Target, a YokE-like PH domain-containing protein from Actinomycetes: MTSTRASMSYATALNRNELFESPGLRRDIPALLHPEEEVLLVLPGVAGDFPDVMIATADRFLLASVAGPLKRSKIKKEVPAAQVTGARYRSGLFSRMRVATAAGGEITMVPNRKADAERFAHEFEHLIRTGSLPR

Starting design, a 94-residue minibinder: MSKKEIREKIKKAEEKLNEIVEKYKENGDYDNAMEEARKVLRVVQGGGSILTYYISEFLLAKFIRQLARYEGDDEEEDDDDDEEELEELIEAFA

A model of the two together, with the target as the first chain:
Amino acid sequence: MTSTRASMSYATALNRNELFESPGLRRDIPALLHPEEEVLLVLPGVAGDFPDVMIATADRFLLASVAGPLKRSKIKKEVPAAQVTGARYRSGLFSRMRVATAAGGEITMVPNRKADAERFAHEFEHLIRTGSLPR
Amino acid sequence: MSKKEIREKIKKAEEKLNEIVEKYKENGDYDNAMEEARKVLRVVQGGGSILTYYISEFLLAKFIRQLARYEGDDEEEDDDDDEEELEELIEAFA
């Protein structure tokens, strides 16, 4: 594994979550990122047949799929950071993490852990509003 | 681990995951359901092959989708190939 800004920042952001051991999440997803890209926030969850991950970088927001051994991990949805207009997660209820876009659609995922989604939504809203993560 | 052995582990795990789904229907405690599911899936991972981790990831995703369907969350992702994908993982053993 090459030590790039993307791989290092991704690992740091990923490790803030309660994790289930996932080689795809740890190894295969960083390969989808531009090497110099700075990952700011990561949230694991499920939107399809395999684990998915929401990733906010300095440049974009994306939803990526962790693939099984016979498929490649892939970016399922991607928007430039400037096109992300909101992030929300409804506490206390079964809910999807929802990321709003300027085009009017939402990118959604069921998070693995409610507490991780609550933090992700809070920090992403702050990032959208201010341009930087909360302290 | 043989294909037969992993199929038996998967069957047992699915039975336990179904029990967890039924408990979730009674109490609505998503975080507890996820924690119980993780414990079940660690048993699947006990085979030591990286393929057992991919199988457990597939089963976890299927479990989460079952909870979502119970809650009436039918937003798209089309996943009609669930059993085909699991079979492909099993066939990758030996």

The site combined exposed hydrophobic loop residues of the target (F20, P23, F50, P69, F94) with V46 and V110 on its strands. Among them lay the basic K74, R96, R98 and R113 and the acidic D28 and D49. The binder laid helix 3 across this surface, with helix 2 beside target F20 and R113, and an acidic loop leading into helix 4 near target F50.

All structures and changes in binding described here were computed, and none was measured.

## Step 1: D73->E

The D73->E variant was predicted to bind the target worse than the starting design. In the binder's acidic loop, D73 had touched target F94 and R96 and formed a salt bridge with R96. The longer glutamate kept these contacts, adding a salt bridge to target R98 and a backbone hydrogen bond to R96. Elsewhere, binder R65 reached target V46, while binder D31 lost its hydrogen bond to the backbone of target K114. These contacts did not clearly explain the decline, and D73 stayed.

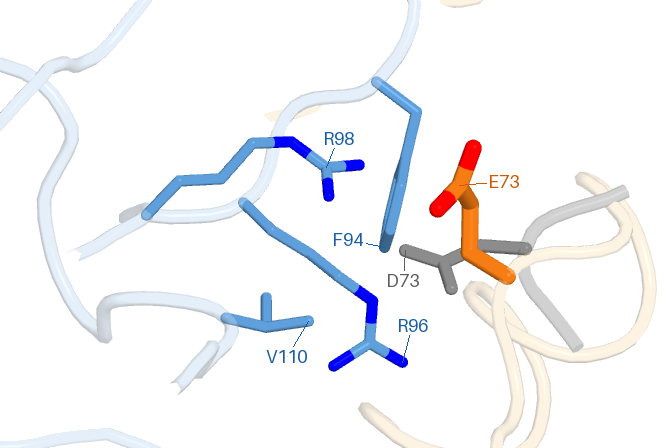
D73->E beside target F94, R96 and R98, with the old side chain gray, the new one orange and target residues blue. Here and below, any dashes link polar atoms that lie close in one sampled model; the text goes by what most predictions agree on, which may be fewer bonds.

## Step 2: A61->G

Predicted binding after A61->G: reduced. On binder helix 3, the alanine had rested against target V46 and F50, whereas glycine only grazed target V46 and D49. Neighbouring binder L60 also lost contact with target F20. Removing the methyl group probably left a small gap and may have loosened the helix. The edit was dropped.

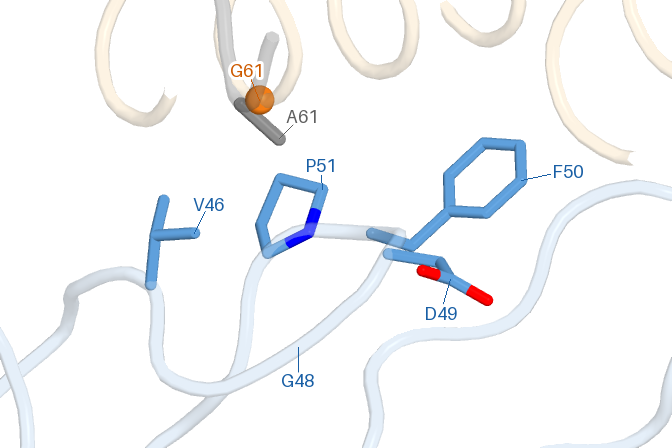
A61->G with target V46, D49, F50 and P51.

## Step 3: L51->Q

Where L51->Q was made, modelled affinity was about the same. L51, early in binder helix 3, had leaned on target P69, and glutamine found no lasting partner. Binder D31 and L89 also let go of target K114 and F50, respectively. The leucine contact apparently contributed little, but with no gain the starting design remained the running best.

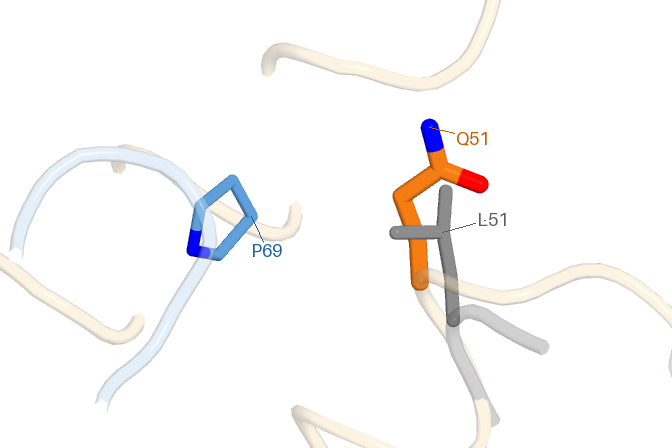
L51->Q next to target P69.

## Step 4: I64->T

Against the running best, the I64->T variant lost heavily on predicted affinity. Binder I64 had spanned target V46 and V110 from helix 3. The variant could not be placed reliably on the target, so its contacts were unknown. Threonine is smaller, polar and less suited to a helix, and was probably a poor cover for the two valines. I64 was retained.

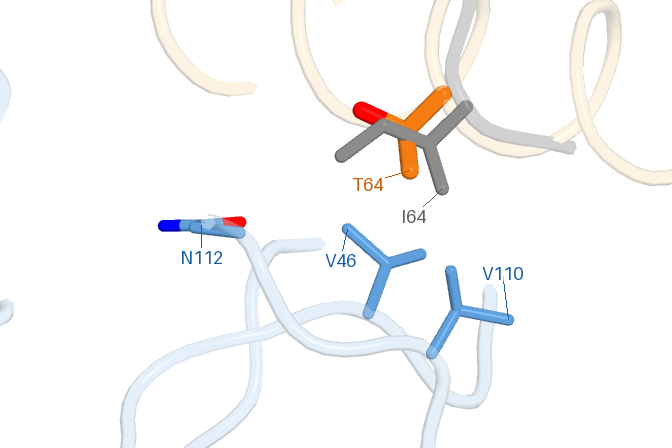
I64->T with target V46, V110 and N112.

## Step 5: A61->I

The A61->I variant was predicted to bind far worse, and it gave no trustworthy bound structure. The space that binder A61 occupied against target V46 and F50 was probably too tight for a branched side chain. Together with the glycine result, this suggested room for about one methyl group, and alanine stayed.

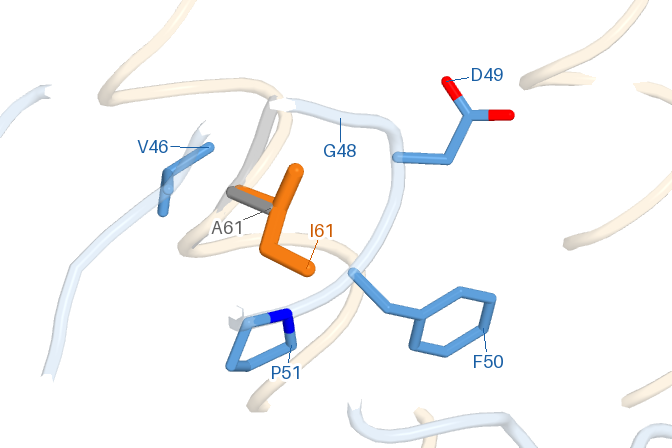
A61->I laid onto the earlier design's pose, near target V46, F50 and P51.

## Step 6: F58->L

Computed binding after F58->L: improved. Both side chains reached from binder helix 3 to target F50. With leucine, binder A61 gained contact with target P51 as binder E57 lost it, and binder L89 left target F50. The smaller hydrophobic residue may have let the helix settle more comfortably against this loop. The variant became the running best.

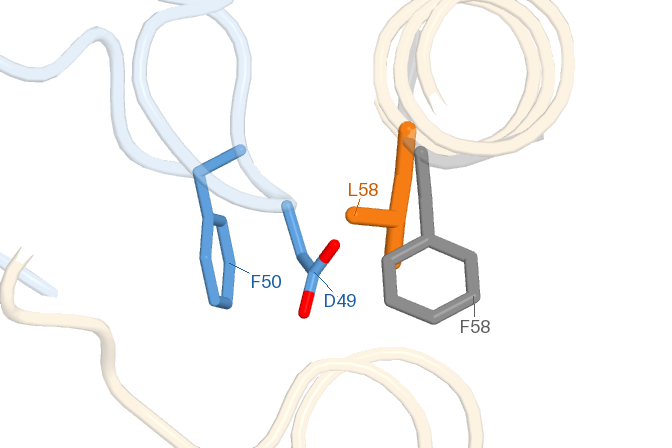
F58->L beside target D49 and F50.

## Step 7: Y54->E

With Y54->E, predicted affinity fell sharply. The tyrosine on binder helix 3 had covered target P23, A67, G68 and P69 and hydrogen-bonded to target D28. Glutamate held only G68 and P69, with a hydrogen bond to the G68 backbone, and binder L41 and Q45 came away from target F20. Losing the broad ring and its bond to D28 probably outweighed the new contacts. The edit was discarded.

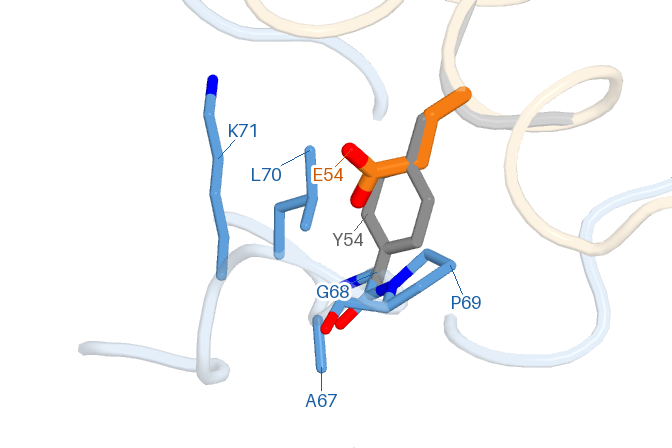
Y54->E with the old binder laid onto the new pose, near target A67, G68 and P69.

## Step 8: Y54->I

Against the running best, Y54->I lost by a wide margin in modelled affinity. No dependable pose emerged. Isoleucine is hydrophobic but has neither a flat ring to lie against target P23 and P69 nor a hydroxyl for target D28, so hydrophobicity alone seemed insufficient. Binder Y54 stayed.

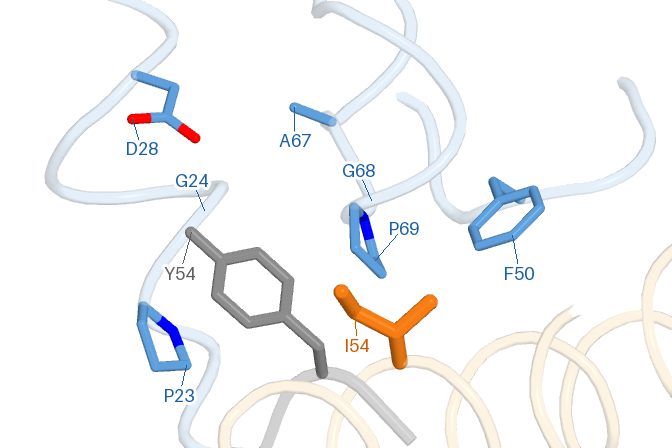
Y54->I among target P23, D28, A67, G68 and P69.

## Step 9: L60->F

The L60->F variant was expected to bind far worse. On binder helix 3, leucine had sat against target F20, but phenylalanine contacted target N112 instead. Despite some gains elsewhere, binder Y54 lost its packing against target P23 and A67. The larger ring probably did not fit beside F20 and disturbed the seating of the helix. L60 was kept.

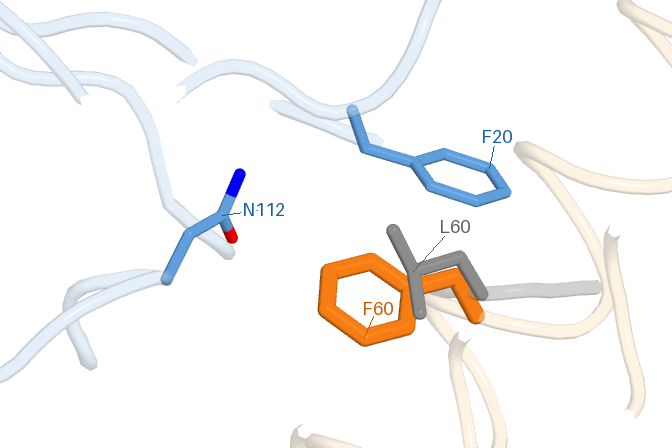
L60->F with target F20 and N112.

## Step 10: Q45->Y

Predicted binding after Q45->Y: greatly reduced. In the running best, Q45, in the binder loop before helix 3, had touched target F20. Tyrosine lay against target E21 instead, while binder A68 gained target V110. Uncovering F20 may have mattered, although these modest shifts did not account for the size of the loss. The edit was dropped.

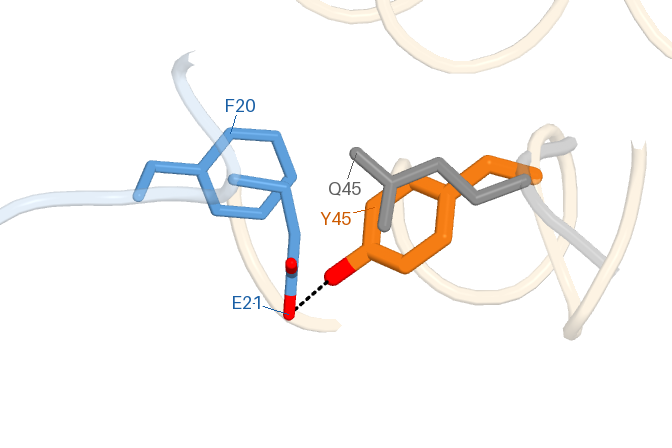
Q45->Y beside target F20 and E21.

## Step 11: E57->K

Where E57->K was made, computed affinity dropped steeply. E57 on binder helix 3 had nestled against target S22 and P23, hydrogen-bonding to S22 and the backbone of G24. The lysine variant had no reliable placement. A longer, positive side chain that cannot accept hydrogen bonds was plausibly a poor match for this loop, and it was not carried forward.

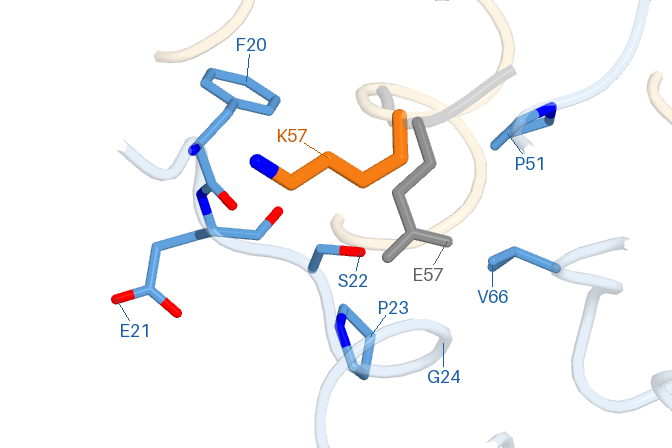
E57->K laid onto the earlier design's pose, near target S22, P23 and G24.

## Step 12: Y54->F

Against the running best, Y54->F lost badly on predicted affinity. The binder's ring still met target P23, G68 and P69, but the hydrogen bond to target D28 and the contact with A67 were gone. Binder E57 also lost its bond to the backbone of target G24. Since only a hydroxyl had been removed, the result pointed to the D28 bond as an anchor, consistent with the other replacements at this position. Tyrosine stayed.

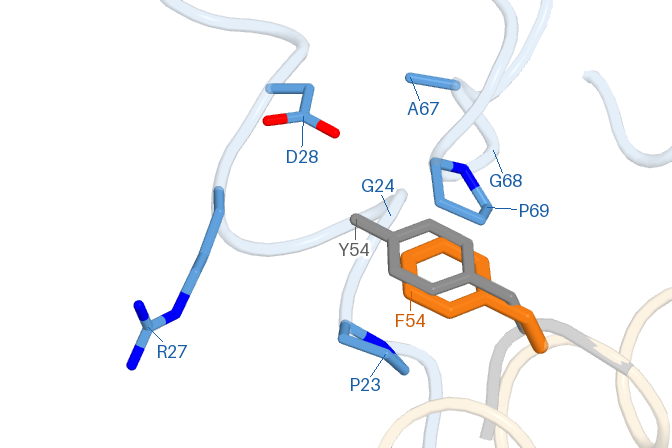
Y54->F with target P23, D28, A67, G68 and P69.

## Step 13: E75->D

The E75->D variant was modelled as binding far worse. From the binder's acidic loop, E75 had made a salt bridge with target R98, a hydrogen bond to target T108, and both packing and a backbone hydrogen bond with target R96. Aspartate only brushed the two arginines. The charge was unchanged, so shorter reach was the likely cause. E75 was retained.

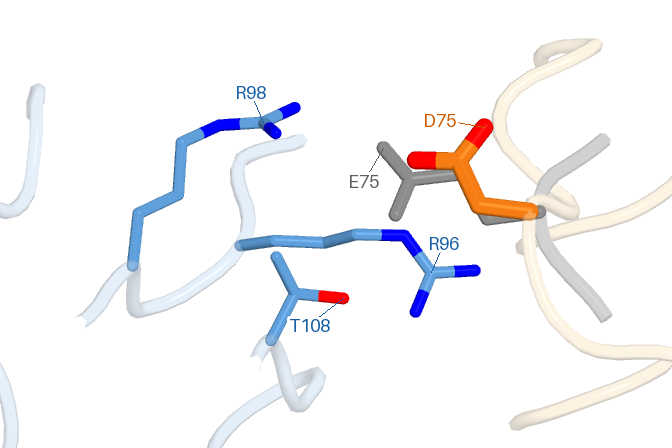
E75->D near target R96, R98 and T108.

## Step 14: I50->V/L67->V

Predicted binding after I50->V/L67->V: much weaker. On binder helix 3, I50 had rested on target P23, while L67 had scarcely reached target F94. The variant yielded no credible complex. Trimming the P23 contact or weakening the helix with valine could each have contributed, but the two edits were not separated. Neither was kept.

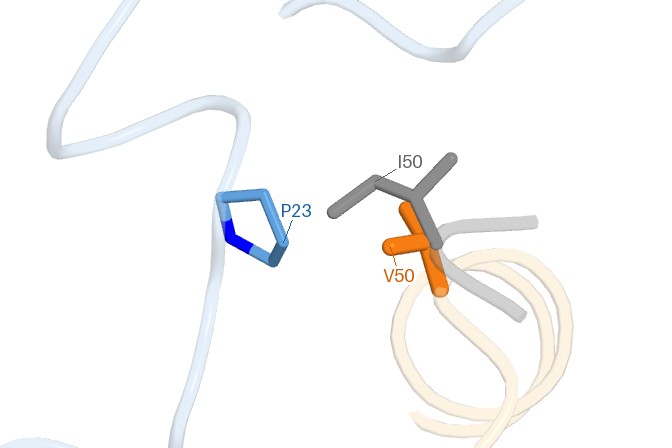
I50->V next to target P23.

## Step 15: L60->F/A68->I

With L60->F/A68->I, expected affinity plunged, and the bound arrangement was uncertain. On binder helix 3, L60 had contacted target F20 and A68 had contacted target F94. L60->F had already been very damaging alone, so this step said little about isoleucine at position 68. Both edits were set aside.

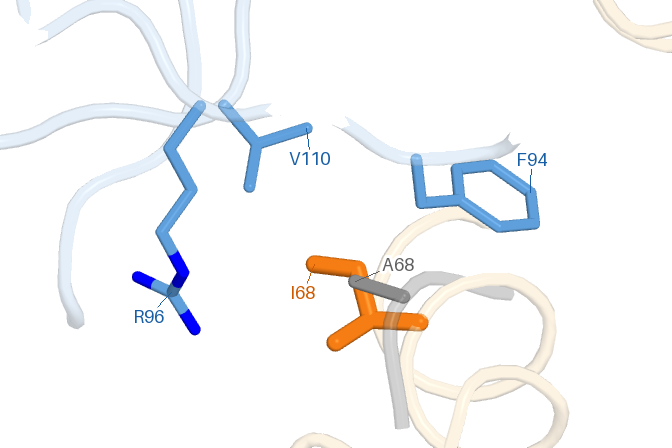
A68->I with target F94, R96 and V110.

## Step 16: D80->E

Against the running best, the D80->E variant won on predicted affinity. D80 in the binder's acidic loop had no persistent target partner. Glutamate reached target K74 for a salt bridge and lay against target F50. The extra methylene probably supplied the necessary reach, outweighing the lost packing of binder Y54 on target A67 and binder E85 on target K71. D80->E joined F58->L in the running best.

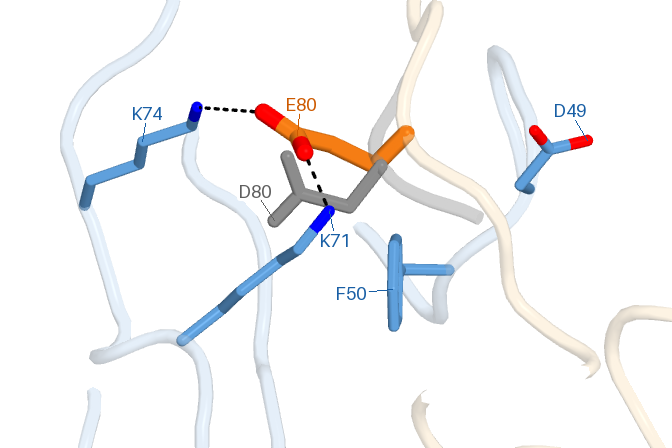
D80->E near target D49, F50, K71 and K74.

## Step 17: E71->Q

The E71->Q variant was predicted to bind worse. At the end of binder helix 3, both side chains touched target F94. Elsewhere, binder E57 lost its hydrogen bond to target S22, while binder Y30, E57 and R65 gained bonds to the target backbone. The contacts offered no clear explanation, though a negative charge may have been useful near this basic part of the target. E71 stayed.

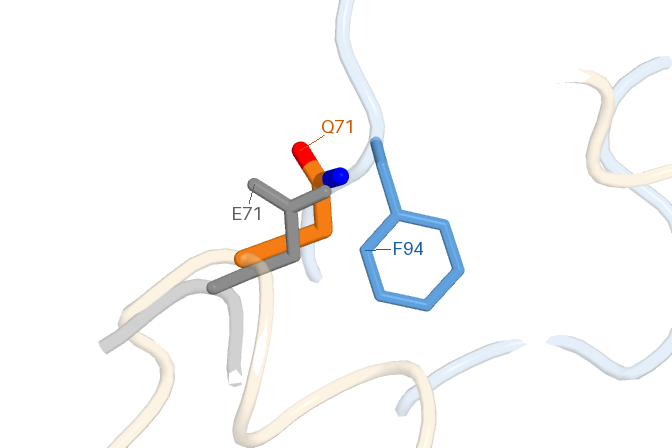
E71->Q beside target F94.

## Step 18: R38->E

Modelled binding after R38->E: improved. R38 on binder helix 2 had formed a salt bridge with target E18 and a hydrogen bond to the backbone of target L19, but it sat close to the like-charged target R113. Glutamate gave up those bonds, paired with R113 and kept the contact with target F20, which binder R42 now also touched. Turning repulsion into attraction probably drove the gain. The edit was carried forward.

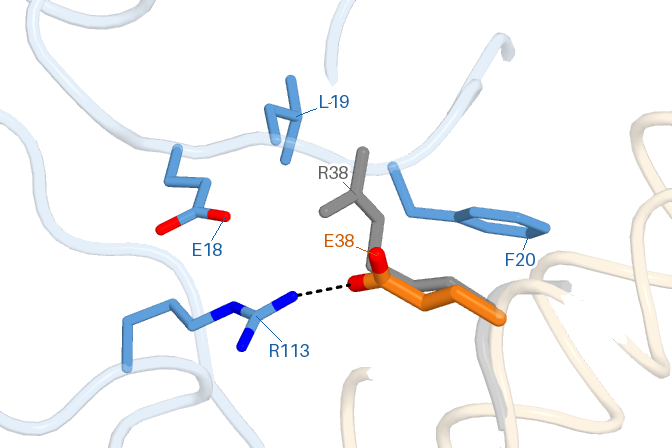
R38->E with target E18, L19, F20 and R113.

## Step 19: E57->N/D82->E

Where E57->N/D82->E was made, predicted affinity climbed. Binder E57 had by then been hydrogen-bonding to the backbone of target G24 and L25. The shorter, neutral asparagine bonded to the backbone of target E21 instead and lay against target F20 and S22.

On binder helix 4, E82 kept the contact with target F50 and no longer pressed on target D49, though the two acids remained close. Binder M34, Y54 and A61 regained target N112, A67 and V46, respectively. Neither edit was tested alone, so the gain belonged to the pair, and both were kept.

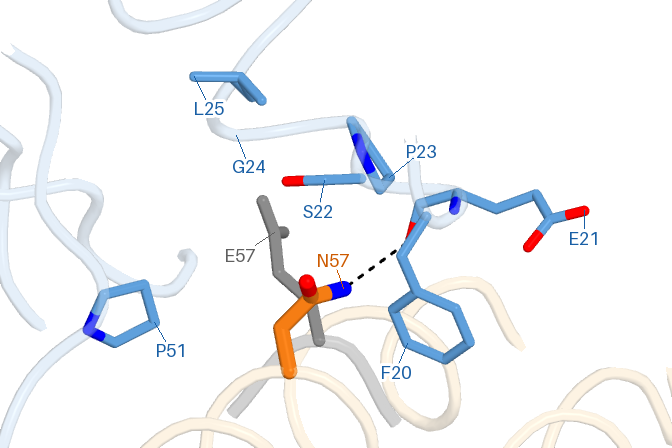
E57->N among target F20, E21, S22, G24 and L25.

## Final design

The overall best carried R38->E/E57->N/F58->L/D80->E/D82->E. It was predicted to bind far better than the starting design, with a confidently modelled interface.

Final sequence: MSKKEIREKIKKAEEKLNEIVEKYKENGDYDNAMEEAEKVLRVVQGGGSILTYYISNLLLAKFIRQLARYEGDDEEEDDEDEEEELEELIEAFA

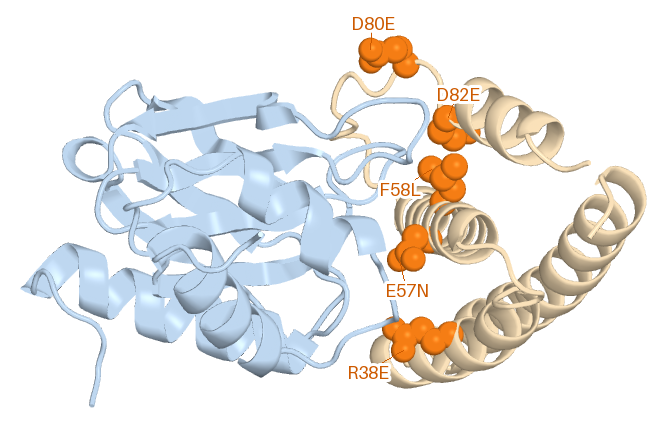
The whole final complex, with the target pale blue, the binder pale orange and the side chains that differ from the start as orange spheres.

## What the target favored

The predictions favored a closely fitted binder helix 3. That meant tyrosine at 54, with its ring against target P23 and P69 and its hydroxyl toward target D28. It also meant leucine at 58 against target F50, leucine at 60 against target F20, alanine at 61 in the tight space by target V46, and isoleucine at 64 across target V46 and V110. Binder position 57 suited a polar residue able to hydrogen-bond to the target loop around S22, with asparagine favored in combination with binder E82.

Around this core, the predictions favored acids long enough to reach the target's basic residues: binder E38 to target R113, binder E75 to target R98 and binder E80 to target K74. Extra length and extra salt bridges did not always help, since aspartate did better than glutamate at binder position 73.

The binder changes to avoid, by these predictions, were replacing Y54 even with phenylalanine, adding bulk at 60 or 61, and placing glycine at 61, threonine at 64, lysine at 57 or tyrosine at 45. Shortening E75 and neutralizing E71 were also disfavored, whereas position 51 tolerated glutamine with little predicted change.